A tryptophan sits in a surface loop of ClpS, the ATP-dependent Clp protease adapter protein from Corynebacterium efficiens, and the binding loops of a 124-residue nanobody gather around its broad ring. We follow that nanobody through a series of substitutions, each made on the best design so far, which we call the parent. All structures and outcomes here are predictions rather than measurements, and real binding may differ.

The target sequence is: MCSSPSAPTAEPDVEMDVHTVSSENLPWLCIVWDDPVNLMSYVTYVFQTVLGYSRKRANELMMQVHTEGKAVVSSGEKDKVEGDVKKLHVAGLWATMQQAG

The starting nanobody is: QVQLQESGGGLVQPGSSLRLSCAASGFTFSNYFMHWVRQAPGKGPEWVSSITPRGRVTNYATSVKGRFSISRDNPSKTLYLQMNSLRPEDSAVYYCAATSPYALDISGGDYDYRGQGTQVTVSS

In silico complex, binder last:
Amino acid sequence: MCSSPSAPTAEPDVEMDVHTVSSENLPWLCIVWDDPVNLMSYVTYVFQTVLGYSRKRANELMMQVHTEGKAVVSSGEKDKVEGDVKKLHVAGLWATMQQAG
Amino acid sequence: QVQLQESGGGLVQPGSSLRLSCAASGFTFSNYFMHWVRQAPGKGPEWVSSITPRGRVTNYATSVKGRFSISRDNPSKTLYLQMNSLRPEDSAVYYCAATSPYALDISGGDYDYRGQGTQVTVSS
């Protein structure tokens, strides 16, 4: 299992130990942003069908988007996260990626 | 034609406040992440602050957190930066910039649009 805190409740600015890791080695984050169009139930559905979450976990992430304006919905290597972002775009969600740190 | 026009810069003393504005046109402003980026002479661009399309989430560089406040008014298509407690090291040309919510990376400095900038000079 390589999806360690795959659904962090903390902001993406969690401090990393910069003296032991170069910036290009940090994991990438897929962030979904609150948008004015999509219903909460649709967002939950997308997290289940596109990202493979259980209904309970998808709903938790959707609630984070709703209440905090954003949620980190996946993380990992750049290519993996890029794929997730593109799939979320196809589903009509506002999603971006950024490197942790 | 996309336009981002910054204004409100000037020469001020340390400890002063300034409010920068950025008037946007030619794109759907309310769908874009907006950013302030500054560049001092002889240095590369430095990210200052960002705000989400709906204005719900803001973020700041450590060097300005607590002193600067980003905001936006979507009906008037205007981005703002309130700069308080200005210091000589804040002197730079300040640019507003925009990225799409469908851009892959909003933090990498590859903005869809950037203005021409407004000069802020803080000196005694």
């Amino acid at each position: 299992m390589c999806s360690s805190p795959s659904a962090p409740t903390a902001e993406p600015d969690v401090e990393m130990d910069v003296h032991t890791v170069s910036s290009e080695n940090l994991p990438w984050l897929c962030i979904v942003w609150d948008d004015p169009v999509n219903l909460m139930s649709y967002v939950t559905y997308v997290f289940q069908t596109v990202l493979g979450y259980s209904r309970k976990r998808a709903n938790e992430l959707m609630m984070q988007v709703h209440t905090e304006g954003k949620a980190v919905v996946s993380s990992g290597e750049k290519d993996k996260v890029e794929g997730d972002v593109k799939k979320l775009h196809v589903a009509g969600l506002w999603a971006t990626m950024q490197q942790a740190g | 034609q996309v336009q981002l026009q910054e204004s409100g810069g000037g020469l001020v003393q340390p400890g002063s406040s300034l409010r920068l504005s950025c008037a946007a046109s030619g794109f759907t402003f309310s769908n874009y992440f907006m950013h302030w980026v500054r560049q001092a002479p002889g240095k590369g661009p430095e990210w200052v602050s960002s705000i989400t399309p709906r204005g719900r989430v803001t973020n700041y560089a450590t060097s300005v957190k607590g002193r600067f406040s980003i905001s936006r008014d979507n009906p008037s298509k205007t981005l703002y930066l309130q700069m308080n407690s200005l210091r000589p090291e804040d002197s730079a040309v300040y640019y507003c910039a925009a990225t799409s919510p469908y851009a892959l990376d909003i933090s990498g400095g590859d903005y869809d649009y950037r203005g021409q900038g407004t000069q802020v000079t803080v000196s005694s």

Numbering runs sequentially along each chain, without an antibody scheme. The loop tryptophan is the target's W94, and it meets the binder's N31 in CDR1, P53 in CDR2, and P101 and Y102 in CDR3. Another target tryptophan, W33, lies on a strand against the binder's F33, T52 and V57. The binder's R54 and R56 form salt bridges with the target's D34.

If F to I at position 33 were adopted, would it be worth keeping? This CDR1 phenylalanine rests against the target's W33 and T96. No, predicted binding declines sharply, and the parent stays. The variant cannot be placed on the target with confidence. Isoleucine is hydrophobic too, but its shorter, branched shape probably cannot replace a flat ring against tryptophan.

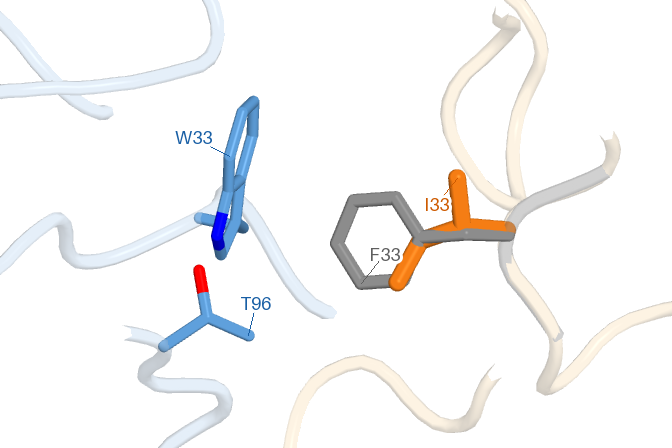
F to I at position 33, overlaid on the parent's pose, with the old side chain in gray, the new one in orange and the target's W33 and T96 in blue. Here and below, any dashes link polar atoms that lie close in one sampled model; only those that persist from model to model count as bonds in the text.

If we change Y to H at position 102, do we lose affinity? This CDR3 tyrosine lies against the target's H89 and W94, and its backbone hydrogen bonds to H89. Yes, predicted affinity falls, so we keep tyrosine. No reliable pose emerges for the variant. Histidine's smaller, more polar ring may cover this patch less well.

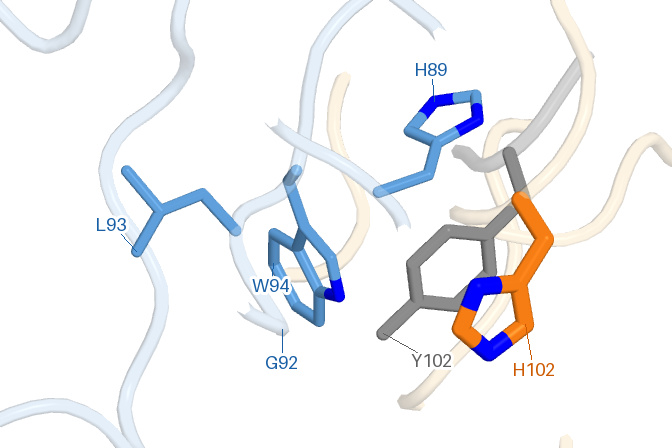
Y to H at position 102, with the target's H89, G92, L93 and W94.

Is L to D at position 104 likely to strengthen binding? This CDR3 leucine nestles against E82, V85 and K86 on a target helix and against the target's M97, with which it shares a backbone hydrogen bond. No, it is predicted to weaken binding greatly, and it is dropped. The bound arrangement becomes uncertain. Aspartate would bring a negative charge among nonpolar groups and close to E82, which is probably costly.

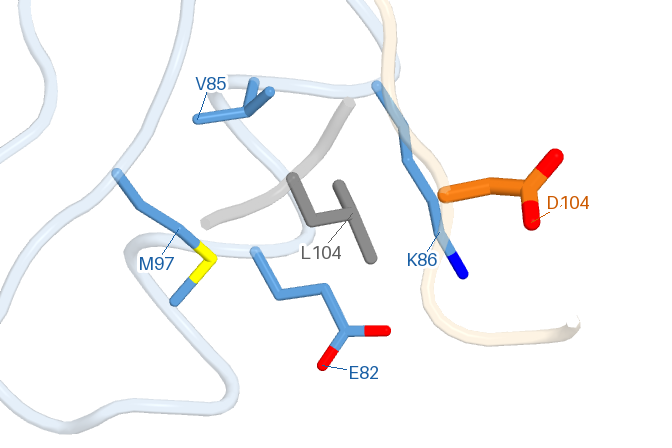
L to D at position 104, overlaid on the parent's pose, with the target's E82, V85, K86 and M97.

Should we prioritize F to R at position 33 when choosing which binders to make? This again replaces the ring that contacts the target's W33 and T96. No, expected binding falls steeply, and the parent stands. There is no dependable pose to inspect. Arginine can stack on tryptophan, but here its charge and flexibility seem a poor exchange for a rigid, nonpolar ring.

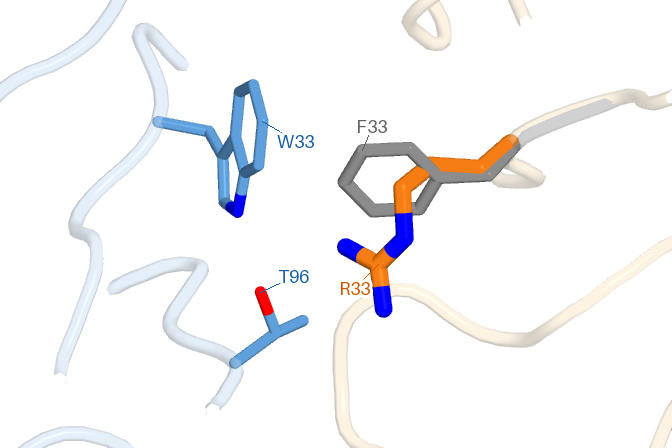
F to R at position 33, overlaid on the parent's pose, with the target's W33 and T96.

Does D to W at position 105 represent an improvement? This CDR3 aspartate only grazes the target's W28, M97 and Q98. No, predicted binding is about the same, and the substitution is not carried forward. The tryptophan does press against the target's W28, K78 and M97, but the pose shifts and the binder's R54 stops packing against the target's D35. The gains and losses may simply cancel.

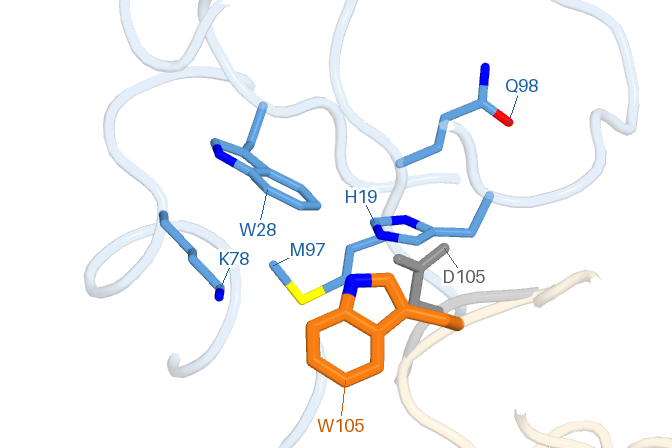
D to W at position 105, with the target's H19, W28, K78, M97 and Q98.

Would S to Y at position 107 be worth keeping? The serine, also in CDR3, makes only glancing contact with the target's Q98. Yes, predicted binding improves greatly, and this variant becomes the parent. The tyrosine lies against Q98, although the binder's R54 loses its packing with the target's D35. A large ring probably covers strand surface that serine can hardly reach.

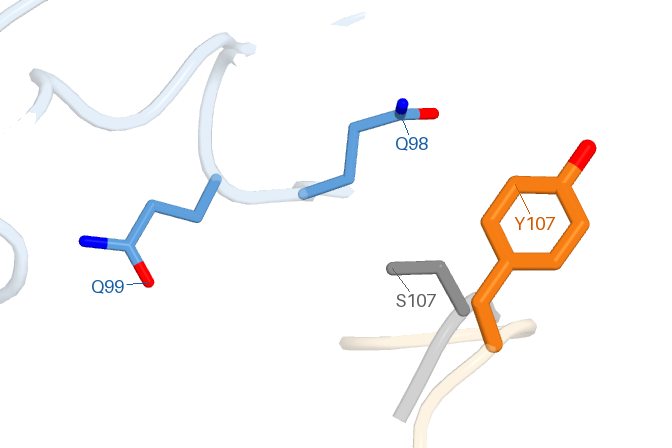
S to Y at position 107, with the target's Q98 and Q99.

If we change T to D at position 99, do we lose affinity? This CDR3 threonine has no steady contact with the target. Yes, computed affinity falls a long way, and threonine stays. The aspartate makes no steady contact either, but a hydrogen bond from the binder's Y102 to the target's W94 disappears. The effect looks indirect, perhaps because the new charge disturbs the shape of CDR3.

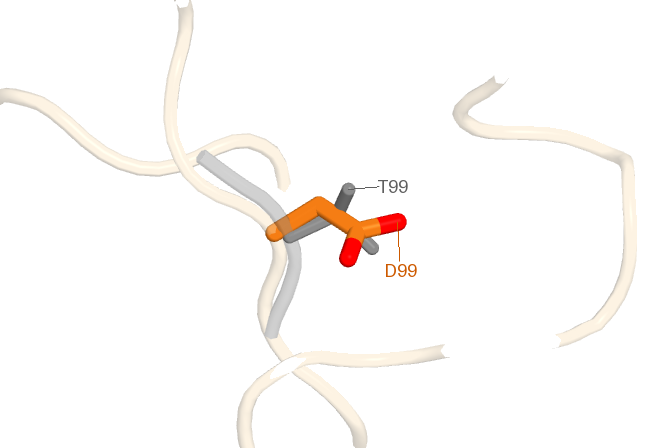
T to D at position 99, with no target residue near enough to be drawn.

Is D to E at position 105 likely to strengthen binding? In the current parent, the aspartate just brushes the target's W28 and M97. Yes, stronger binding is predicted, and this step gives a new parent that also retains Y107. Glutamate settles against both target residues. Since the charge is unchanged, the benefit plausibly comes from the reach of an extra methylene group.

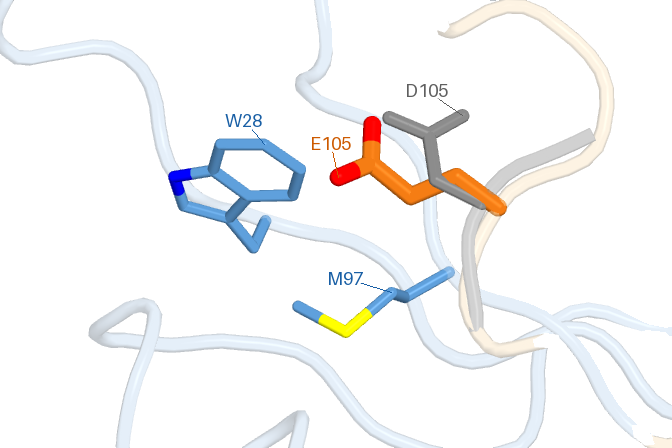
D to E at position 105, with the target's W28 and M97.

With E105 and Y107 in the binder, should we prioritize L to D at position 104? The leucine still contacts the target's E82, V85, K86 and M97, and keeps its backbone bond to M97. No, predicted binding drops heavily, so leucine remains. Once more the variant has no trustworthy pose, suggesting that the changes nearby cannot offset a charge in this spot.

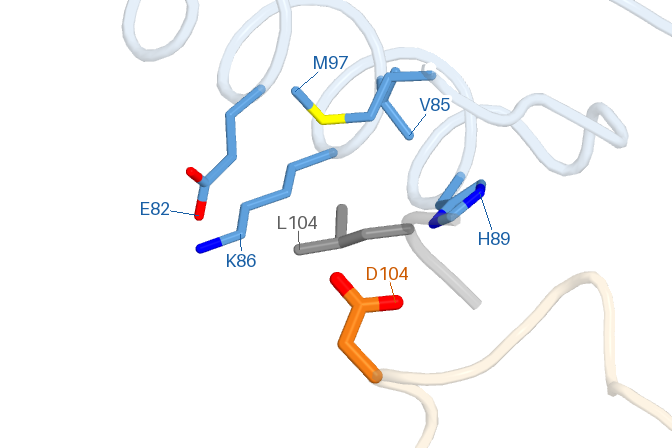
L to D at position 104, overlaid on the parent's pose, with the target's E82, V85, K86, H89 and M97.

Is the variant with T to A at position 52 an improvement? This CDR2 threonine sits against the target's W33. Yes, modelled binding improves, and alanine joins the parent. It touches the same tryptophan, so the contacts alone do not explain the gain. One possibility is that a small side chain without a hydroxyl fits more comfortably beside the ring.

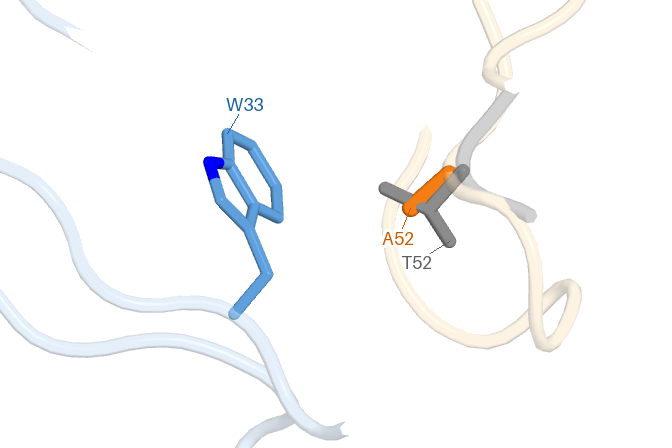
T to A at position 52, with the target's W33.

If F to V at position 33 were adopted, would it be worth keeping? In this parent, the phenylalanine's packing partner is the target's W33. No, predicted binding declines severely, and we keep the parent. Valine, like isoleucine and arginine, leaves the pose in doubt. Together these results suggest that the position depends on the size and flat face of the ring.

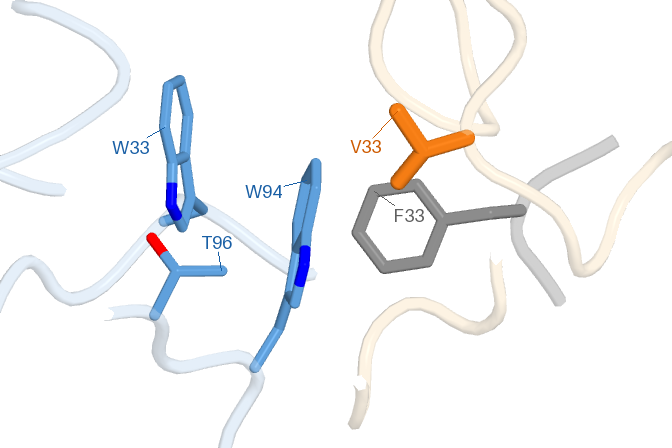
F to V at position 33, with the target's W33, W94 and T96.

Do we lose affinity with Y to G at position 102? The tyrosine still spans the target's H89 and W94, with its backbone bonded to H89. Yes, expected affinity falls, and the substitution is set aside. Glycine keeps only a faint touch on H89. Removing the side chain takes away the packing and may also loosen the backbone that made the hydrogen bond.

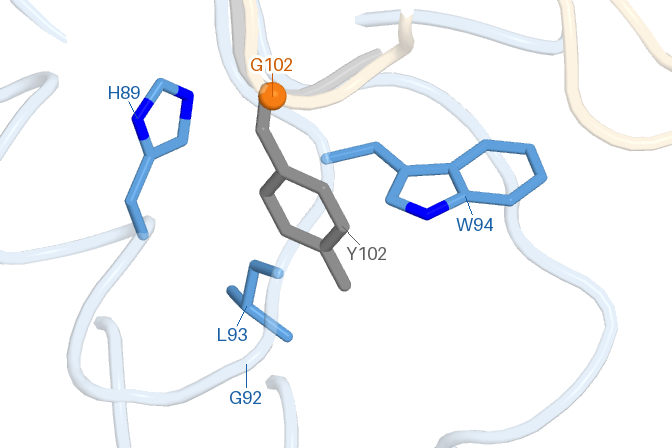
Y to G at position 102, with the target's H89, G92, L93 and W94.

Is I to S at position 106 likely to strengthen binding? This CDR3 isoleucine leans on the target's W33 and T96. No, binding is predicted to be much weaker, and isoleucine stays. The variant finds no convincing placement. A small, polar serine probably leaves a gap in the hydrophobic packing around the target's W33.

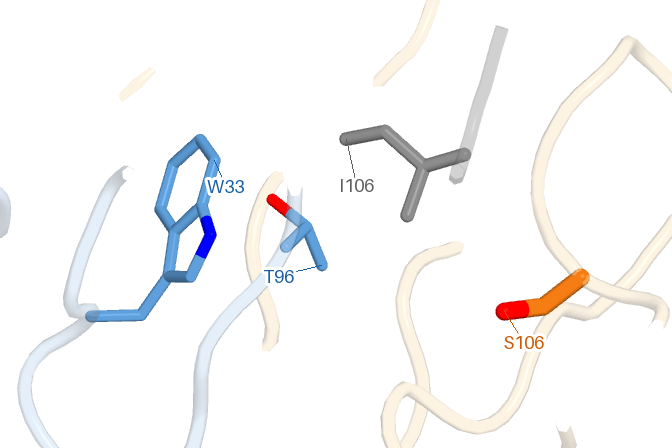
I to S at position 106, overlaid on the parent's pose, with the target's W33 and T96.

Should we prioritize A to S at position 103? This CDR3 alanine lightly touches the target's H89, A95 and T96. There is no particular reason to, since predicted binding is essentially unchanged, and the parent is kept. Serine skims the same residues, so its hydroxyl appears to be tolerated without adding anything useful.

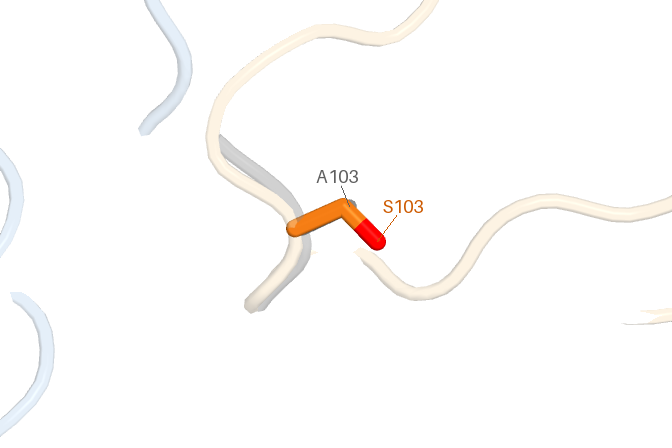
A to S at position 103, with no target residue near enough to be drawn.

Does Y to L at position 102 improve on the parent? The tyrosine contributes packing against the target's H89 and W94, plus the backbone bond to H89. No, it is a regression in predicted binding, and tyrosine stays. Leucine preserves both the bond and the packing at H89 but loses W94. Alongside histidine and glycine, this suggests that it takes a large aromatic side chain to bridge those target residues.

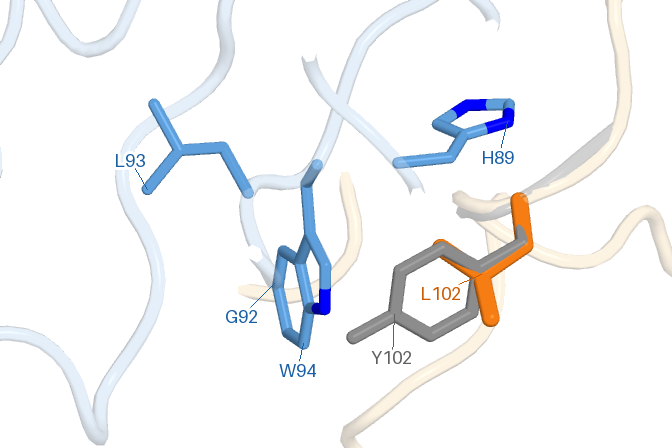
Y to L at position 102, with the target's H89, G92, L93 and W94.

Would R to Y at position 54 be worth adopting? In this parent, the CDR2 arginine lies along the target's D34, D35 and P36, forming a salt bridge with D34 and a hydrogen bond to the backbone of D35. No, computed binding declines, and arginine is retained. Tyrosine contacts the target's P36 and W94 but gives up the polar interactions. The new packing apparently does not repay the loss of a positive charge beside this acidic loop.

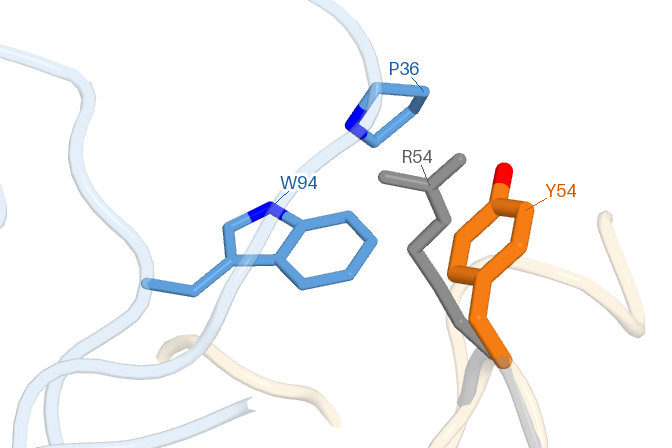
R to Y at position 54, with the parent overlaid on the variant's pose and the target's P36 and W94 drawn.

The best design overall carries S to Y at position 107, D to E at position 105 and T to A at position 52. It is predicted to bind far better than the start, and its interface is modelled with confidence.

Its sequence is: QVQLQESGGGLVQPGSSLRLSCAASGFTFSNYFMHWVRQAPGKGPEWVSSIAPRGRVTNYATSVKGRFSISRDNPSKTLYLQMNSLRPEDSAVYYCAATSPYALEIYGGDYDYRGQGTQVTVSS

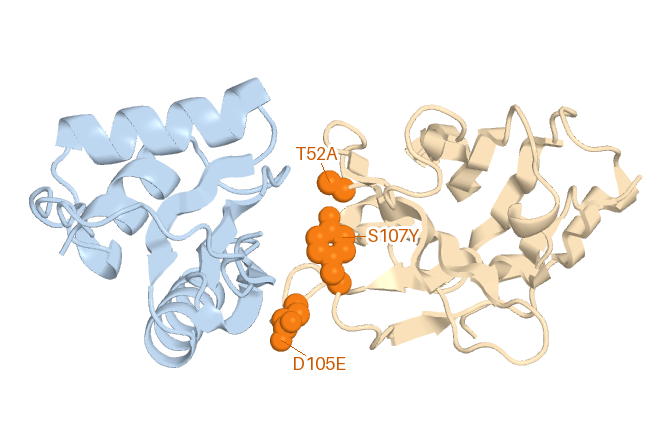
The whole final complex, with the target in pale blue, the binder in pale orange and the side chains that differ from the start as orange spheres.

The predictions favor a binder that covers the target's W33 and W94 with well-fitted rings and nonpolar groups. Around the target's W33, that means phenylalanine at binder position 33, a bulky hydrophobic isoleucine at 106 and a small alanine at 52. Tyrosine at 102 bridges the target's H89 and W94, while leucine at 104 fits between the target's helix and M97. The acidic loop at the target's D34 favors arginine at binder position 54. The binder's R56 also pairs with D34, though no step tests it.

The predicted gains in CDR3 come from lengthening side chains that only just reach the target: tyrosine at 107 against the target's Q98, and glutamate at 105 against its W28. Bulk alone seems insufficient, since tryptophan at 105 brings no net benefit. The predictions argue against aspartate at binder positions 99 and 104, serine at 106, smaller side chains at 102, and giving up either the ring at 33 or the charge at 54.